Researcher: This site on a Cellvibrionaceae D-alanyl-D-alanine carboxypeptidase family protein mixes hydrophobic side chains with acids and glutamines. How does a nanobody cover the greasy parts while accommodating their polar neighbours?

Target: MTCSPPDLDFARLTGQTEAHLVPGPGGVLVHRQVLEPLQRLHRRAQAAGFELTLASGFRSFERQMSIWQRKLRGELPLLSRTGERLDVDALSPDEQLQALLRWSALPGTSRHHWGTDFDIYDAAAVPAGYHLQLVPEEYTGDGPFAPMTQWLQQAVASDSGEGFFFPYAEDIGGVAPEPWHLSYRPLAQQFLQAFEPAVFQALLQGAGWPLADSIAGRAEEIYRRYICLRPDA

Starting nanobody: EVQLVESGGGLVQPGGSLTLSCAASGFTFRDFAMAWYRQAPGKKRELVAYIGRSGIPLYMKSVKGRFTISRDNAKNSVYLQMNSLRAEDTAVYYCAALNEKLKKVYWGQGTLVTVSS

Modelled complex:
Amino acid sequence: MTCSPPDLDFARLTGQTEAHLVPGPGGVLVHRQVLEPLQRLHRRAQAAGFELTLASGFRSFERQMSIWQRKLRGELPLLSRTGERLDVDALSPDEQLQALLRWSALPGTSRHHWGTDFDIYDAAAVPAGYHLQLVPEEYTGDGPFAPMTQWLQQAVASDSGEGFFFPYAEDIGGVAPEPWHLSYRPLAQQFLQAFEPAVFQALLQGAGWPLADSIAGRAEEIYRRYICLRPDA
Amino acid sequence: EVQLVESGGGLVQPGGSLTLSCAASGFTFRDFAMAWYRQAPGKKRELVAYIGRSGIPLYMKSVKGRFTISRDNAKNSVYLQMNSLRAEDTAVYYCAALNEKLKKVYWGQGTLVTVSS
């Protein structure tokens, strides 16, 4: 059965409403059409020995803007393209923007706004007393979530993936690889298709943007490299 | 020279209706998405409604169900039908032309809508 078309409007596309969302596992807000596929994926993961768990789901426009502002104020780490901590005060506005976009979606453009995208981990593999960091080391090599990540990568290449995929699996010069970021393709691709360049331009005309001149000067590059990445999504 | 000229603003009582119009010239209208923005006194400019080149509208939550955006490519015009008006809708309303190449946004001069008893 194919996914029903979602009810779309500007607020749902940009994370400015919760009207499309319901409480999911652990009280994490998700799009209502994702619940059944997510439950099926969880059961498959459980049969394979993993406790696939949501660390996060929906993120509002306001929350994403707060993350950006806190990074620019030095209250959260701002990272280089290779993940090293930067001194914000030593960067030009354009350098600040590039560092932000590498690791944090421009507010209004995050796939988390749609309720189709989640940060996941294996709750059964969390070491005693360990606090989840959402860093690549947790998901690769000897990291506690590496076995689940390898299983998921094979599952999403087949019907066992229940329609899910990793939109940031490879470093193609935009958003940094995010092995924790899982997306429900049948629904997420409809949101992405509706997010046309003029919709992004409309979003940018709102007031209150940090780095407004740098964003305006690079709008086409931002759309191309960070928003519209996945021809098969 | 690109021009966007809004009209139809005025004073209306709560629960009333107004239709805003925006007449466009100086560019190929059918190639642009169009939008209405508003700015209330002491507030930041905000998007109200957007309509794509194909006529598919997108609304902000605060106006969905009450406002309708439409376009007429033969008349190079975009409209905003505003029903069930509230005091919070009081603002200067601006028409904007948006392009798919993310180039310069074109703006009208604005038309004042006042919703008051």

Modeller: All structures and binding outcomes here are computed, not measured. Numbering is sequential along each chain, without an antibody scheme.

Researcher: Binder Glu100, in CDR3, touches target Pro197 near the like-charged Glu196. What is the expected outcome of p.Glu100Met?

Modeller: Probably diminished binding, with no reliable pose. Removing the apparent repulsion brings no net benefit, and the contacts don't explain why.

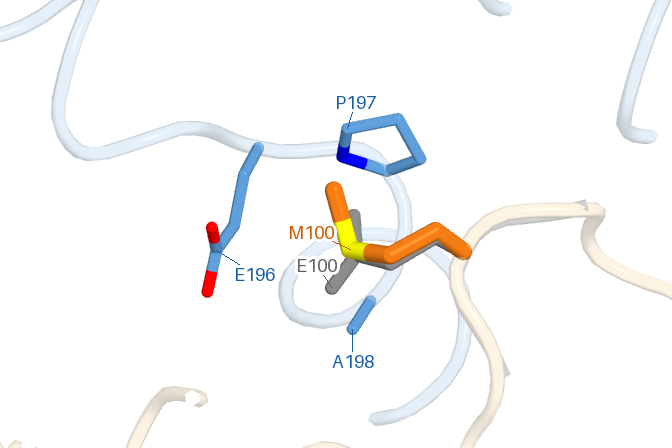
Substitution p.Glu100Met near target Glu196 and Pro197, with the old side chain gray, the new orange and target residues blue. Throughout, dashed lines are the polar contacts of just the one model drawn; the discussion ignores those that don't recur across predictions.

Researcher: Binder Leu58, in CDR2, contacts target Asp9, Phe10, Leu13 and Val199; binder Val105, in CDR3, meets target Gln201 and Gln205. Is p.Leu58Tyr with p.Val105Thr an upgrade?

Modeller: No, a large predicted downgrade, with placement uncertain. Added bulk at 58 or polarity at 105 could be responsible.

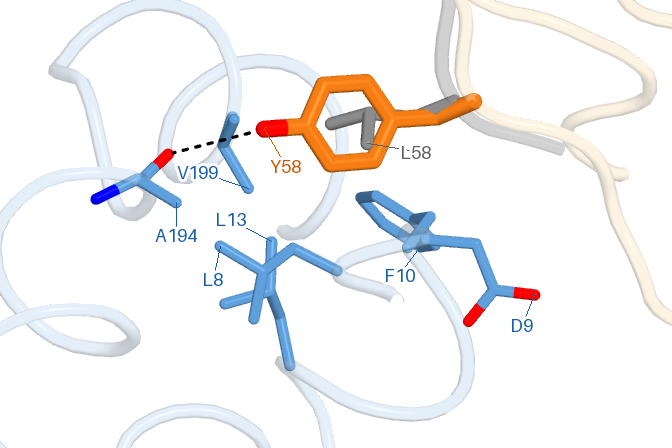
Substitution p.Leu58Tyr near target Phe10, Leu13 and Val199.

Researcher: Binder Leu98, in CDR3, rests against target Gln201 and Ala202. Would I regret ordering p.Leu98Asp together with p.Glu100Leu, beside target Pro197?

Modeller: Probably; predicted binding gets far worse, without a dependable pose. Burying a carboxylate may be costly, but this trial cannot separate the substitutions.

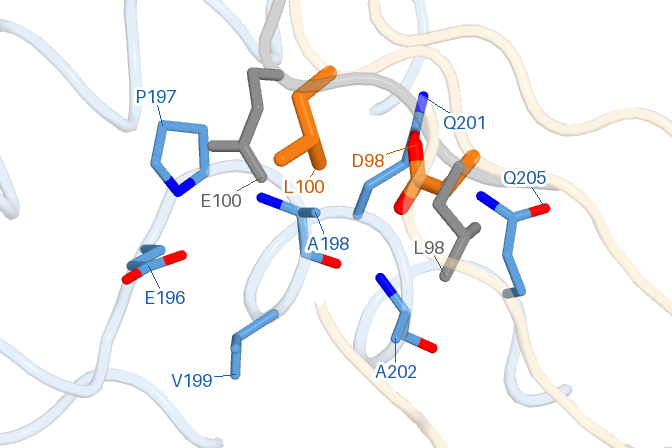
Substitutions p.Leu98Asp and p.Glu100Leu overlaid on the earlier pose, near target Pro197, Gln201 and Ala202.

Researcher: Binder Leu102, in CDR3, nestles among target Pro197, Phe200, Gln201, Ala219, Glu220 and Tyr223. Does p.Leu102Val, with p.Leu58Ala beside target Phe10, make a weaker binder?

Modeller: Yes, far weaker in the prediction, with no trustworthy placement. Both side chains shrink, plausibly leaving hydrophobic surface uncovered.

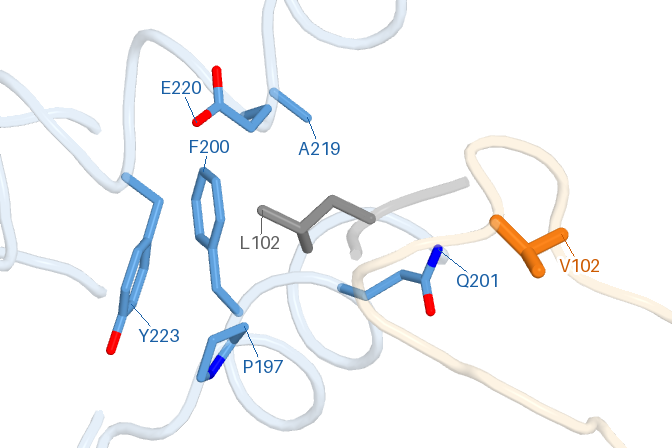
Substitution p.Leu102Val overlaid on the earlier pose, near target Phe200 and Tyr223.

Researcher: Binder Asn99 hydrogen-bonds through its backbone to target Gln201, which binder Leu102 and Val105 also touch. Do p.Asn99Leu, p.Leu102Asp and p.Val105Pro together improve on the running best?

Modeller: No, they are predicted to be a big step backward, and the pose is unresolved. Charge in a hydrophobic patch or proline's backbone constraint might contribute.

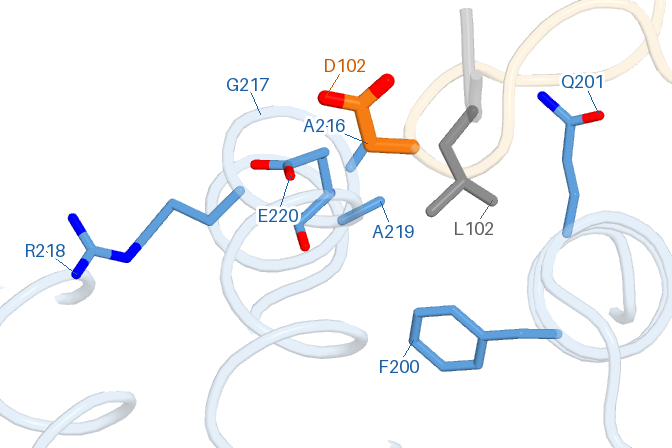
Substitution p.Leu102Asp overlaid on the earlier pose, near target Phe200 and Glu220.

Researcher: Is p.Val105Ala alone, against target Gln201 and Gln205, predicted to be an improvement?

Modeller: No, a major setback, lacking a convincing pose. Valine's branches probably supply packing that alanine cannot.

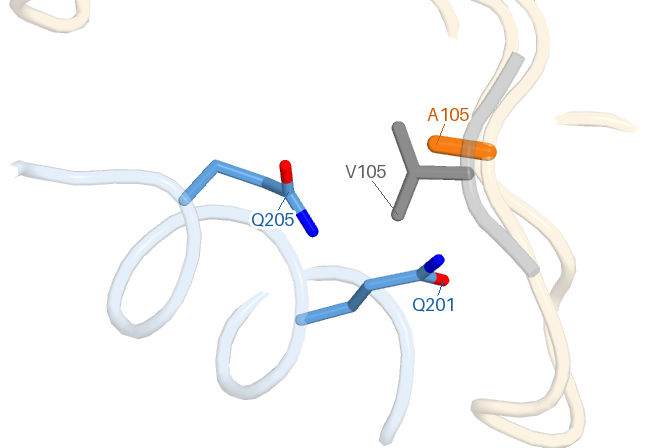
Substitution p.Val105Ala near target Gln201 and Gln205.

Researcher: What outcome is expected from p.Glu100Leu alone, beside target Glu196 and Pro197?

Modeller: Probably greatly diminished binding, with placement unclear. Taken with methionine, this suggests that hydrophobic side chains suit the position poorly.

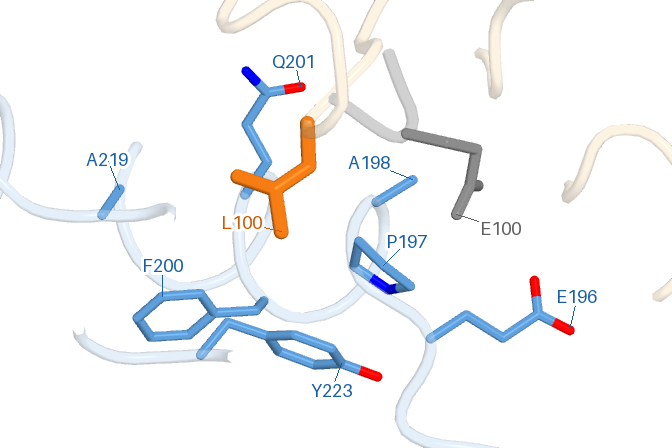
Substitution p.Glu100Leu overlaid on the earlier pose, near target Glu196 and Pro197.

Researcher: Binder Tyr59, in CDR2, shares a backbone-to-backbone hydrogen bond with target Phe10. Is p.Tyr59Pro, with p.Glu100Arg near target Glu196, an upgrade?

Modeller: No, a steep computed downgrade, with no settled pose. Proline lacks an amide hydrogen and could disrupt that backbone pairing; arginine's own effect is unknown.

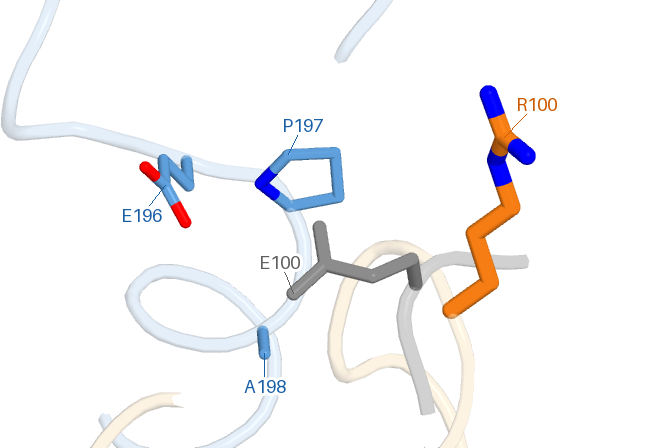
Substitution p.Glu100Arg overlaid on the earlier pose, near target Glu196 and Pro197.

Researcher: Binder Lys103's backbone bonds to target Gln201. Would I regret combining p.Lys103His with p.Tyr59His and p.Leu98Tyr, beside target Phe10 and Ala202 respectively?

Modeller: Probably; modelled binding is far worse and the geometry doubtful. A ring at 98 might crowd the target helix, though no substitution is isolated.

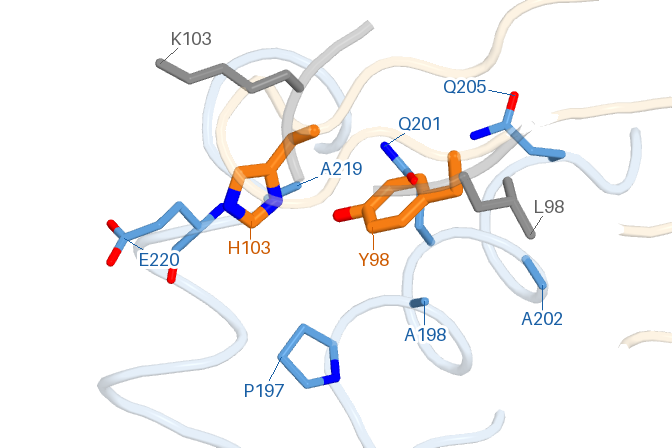
Substitutions p.Leu98Tyr and p.Lys103His overlaid on the earlier pose, near target Gln201 and Ala202.

Researcher: Binder Tyr50, in CDR2, covers target Ala198, Val199 and Ala202. Does p.Tyr50His, with p.Leu98Thr and p.Leu102Asn along the same target helix, weaken binding?

Modeller: Yes, predicted binding is much weaker, with no credible pose. All three add polarity, possibly eroding hydrophobic packing.

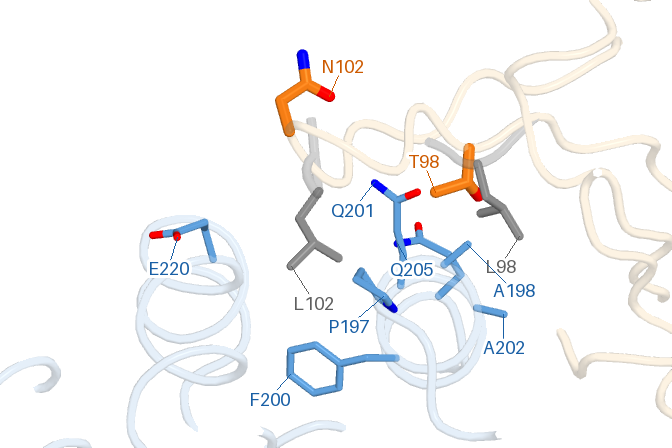
Substitutions p.Leu102Asn and p.Leu98Thr overlaid on the earlier pose, near target Phe200, Gln201 and Ala202.

Researcher: Binder Ile56, in CDR2, has no persistent target contact, while Asn99 has its backbone bond to target Gln201. Does p.Ile56Leu with p.Asn99Asp improve on the running best, still the starting design?

Modeller: Yes, a large predicted improvement, and both carry forward. Binder Asp99 only grazes target Gln201, and binder Lys103 loses its bond there. However, binder Glu100 now touches target Ala198 and hydrogen-bonds to its backbone. CDR3 may settle differently, but neither substitution can take sole credit.

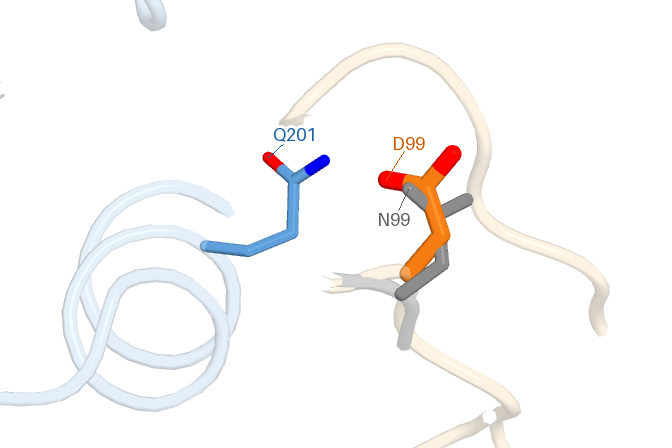
Substitution p.Asn99Asp near target Gln201.

Researcher: Binder Tyr50 and Leu102 lie against target helices, and Tyr59 pairs with target Phe10. Are p.Tyr50Val, p.Tyr59Phe and p.Leu102Phe together predicted to be an improvement?

Modeller: Yes, an improvement, giving the new running best. Binder Phe59 and Phe102 keep their predecessors' partners, while Val50 loses target Val199. Binder Ala33 and Leu47 gain packing against target Ala198 and Ala202 respectively, and binder Ser54 hydrogen-bonds to target Glu196. Binder Glu100 leaves target Glu196 and Ala198. A smaller residue at 50 may let the helix approach, while phenylalanine may fill its patch better.

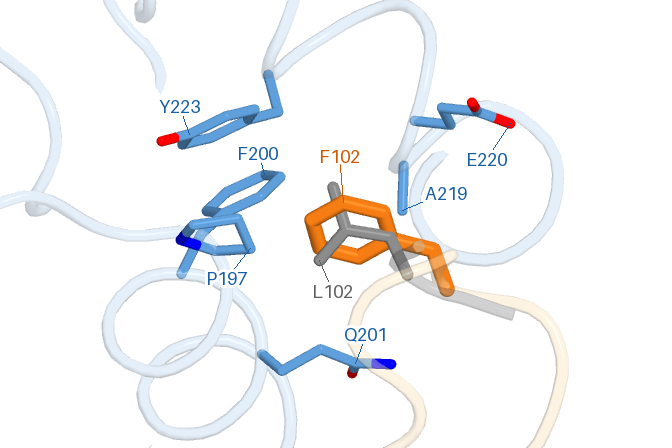
Substitution p.Leu102Phe near target Pro197, Phe200 and Tyr223.

Researcher: Binder Glu100 still touches target Pro197, and binder Phe102 sits by target Phe200 and Tyr223. What is expected from p.Glu100Leu with p.Phe102Leu?

Modeller: Probably sharply diminished binding, with an uncertain pose. Leucine at 100 also fares badly alone, so the lost ring need not be the cause.

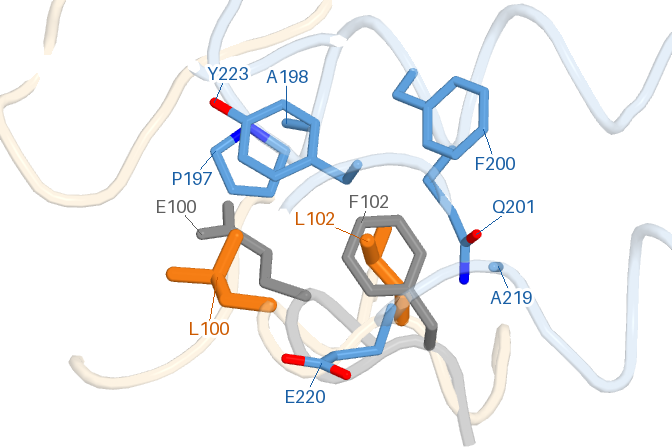
Substitutions p.Phe102Leu and p.Glu100Leu near target Pro197, Phe200 and Tyr223.

Researcher: Binder Phe59 holds the backbone bond with target Phe10. Is p.Phe59Tyr an upgrade?

Modeller: Yes, a predicted upgrade, and it is kept. The bond persists, and binder Val50 now reaches target Phe10. The hydroxyl has no evident target partner, so its benefit may be indirect.

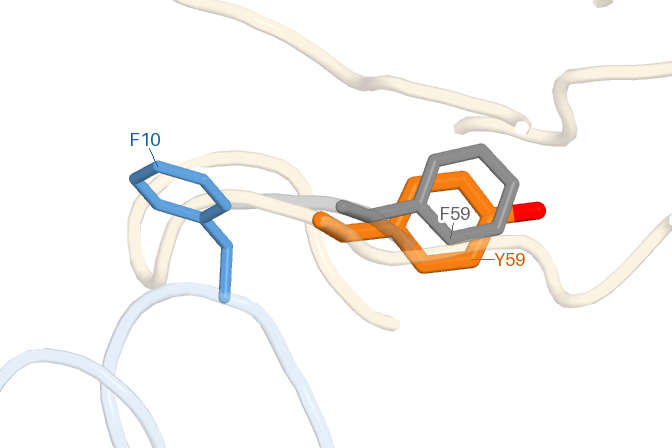
Substitution p.Phe59Tyr near target Phe10.

Researcher: Binder Val105 now leans on target Gln205. Would I regret ordering p.Val105Tyr?

Modeller: Probably; computed binding gets far worse. Tyrosine touches target Gln201 as well, but binder Val50 loses target Phe10 and binder Leu98 loses target Ala202. The ring may wedge the surfaces apart.

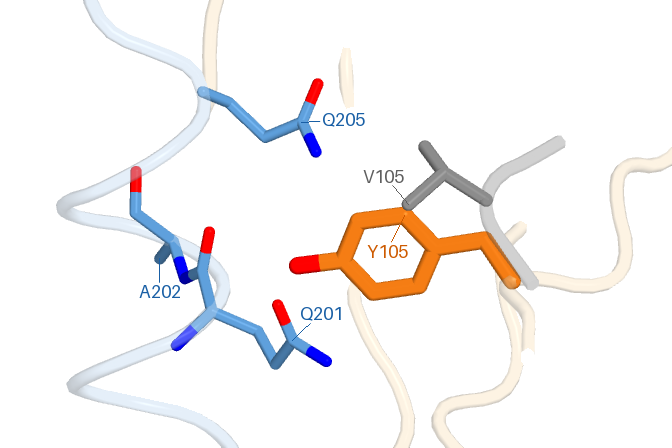
Substitution p.Val105Tyr near target Gln201, Ala202 and Gln205.

Researcher: Binder Ser54, in CDR2, hydrogen-bonds to target Glu196. Does p.Ser54Arg make a weaker binder?

Modeller: Yes, weaker as modelled, despite a salt bridge to that glutamate. Desolvating and ordering arginine may cost more than the bridge returns.

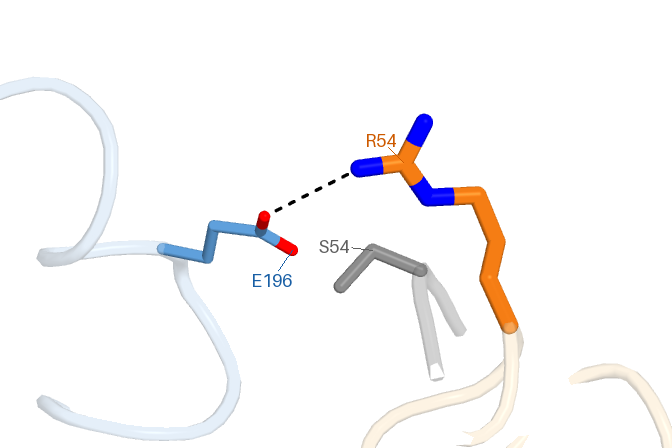
Substitution p.Ser54Arg near target Glu196.

Researcher: Binder Leu58 contacts target Asp9, Phe10 and Leu13. Does p.Leu58Ile improve on the running best?

Modeller: No, it is predicted to be on par, so leucine stays. Isoleucine adds target Val199, but binder Val50 loses target Phe10, and binder Lys64 loses its packing and salt bridge with target Asp9. These changes may cancel.

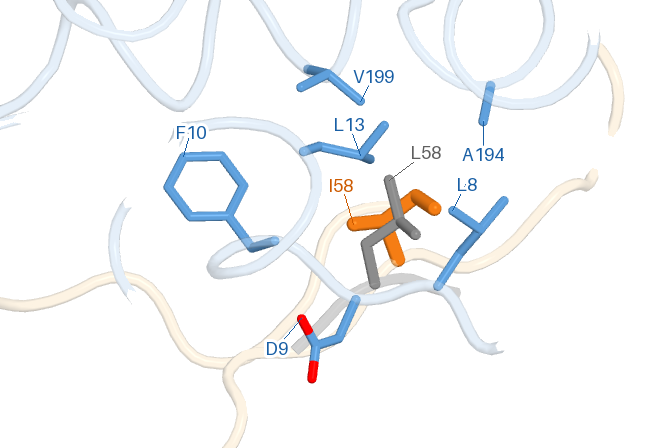
Substitution p.Leu58Ile near target Asp9, Phe10, Leu13 and Val199.

Researcher: Which design is best overall?

Modeller: The one carrying p.Tyr50Val, p.Ile56Leu, p.Asn99Asp and p.Leu102Phe, with Tyr59 restored. Its predicted binding is far better than the start's, and its interface is confidently modelled.

Its sequence: EVQLVESGGGLVQPGGSLTLSCAASGFTFRDFAMAWYRQAPGKKRELVAVIGRSGLPLYMKSVKGRFTISRDNAKNSVYLQMNSLRAEDTAVYYCAALDEKFKKVYWGQGTLVTVSS

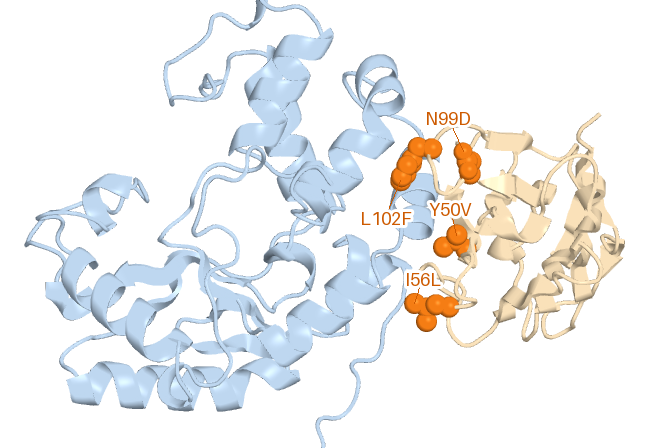
The final complex, with the target pale blue, the binder pale orange and side chains differing from the start as orange spheres.

Researcher: What does this target want from a binder?

Modeller: The predictions favor hydrophobic cover in two regions. Around target Phe10, the binder places Leu47, Val50, Met60 and leucine or isoleucine at 58, with Tyr59 pairing backbones. Along the target helices, binder Phe102 meets target Phe200 and Tyr223, while binder Leu98, Val105 and Trp107 cover target Gln205.

Polar contacts surround these regions: binder Ser54 with target Glu196, binder Tyr37 with target Ala202's backbone, and binder Lys64 with target Asp7 and Asp9. Binder Leu56 and Asp99 are favored as a pair; in the final complex, the first touches target Ala194 and the second's backbone bonds to target Gln201.

The predictions disfavor replacing binder Glu100 with leucine or methionine, shrinking Val105 to alanine or enlarging it to tyrosine, and trading Ser54's hydrogen bond for an arginine salt bridge.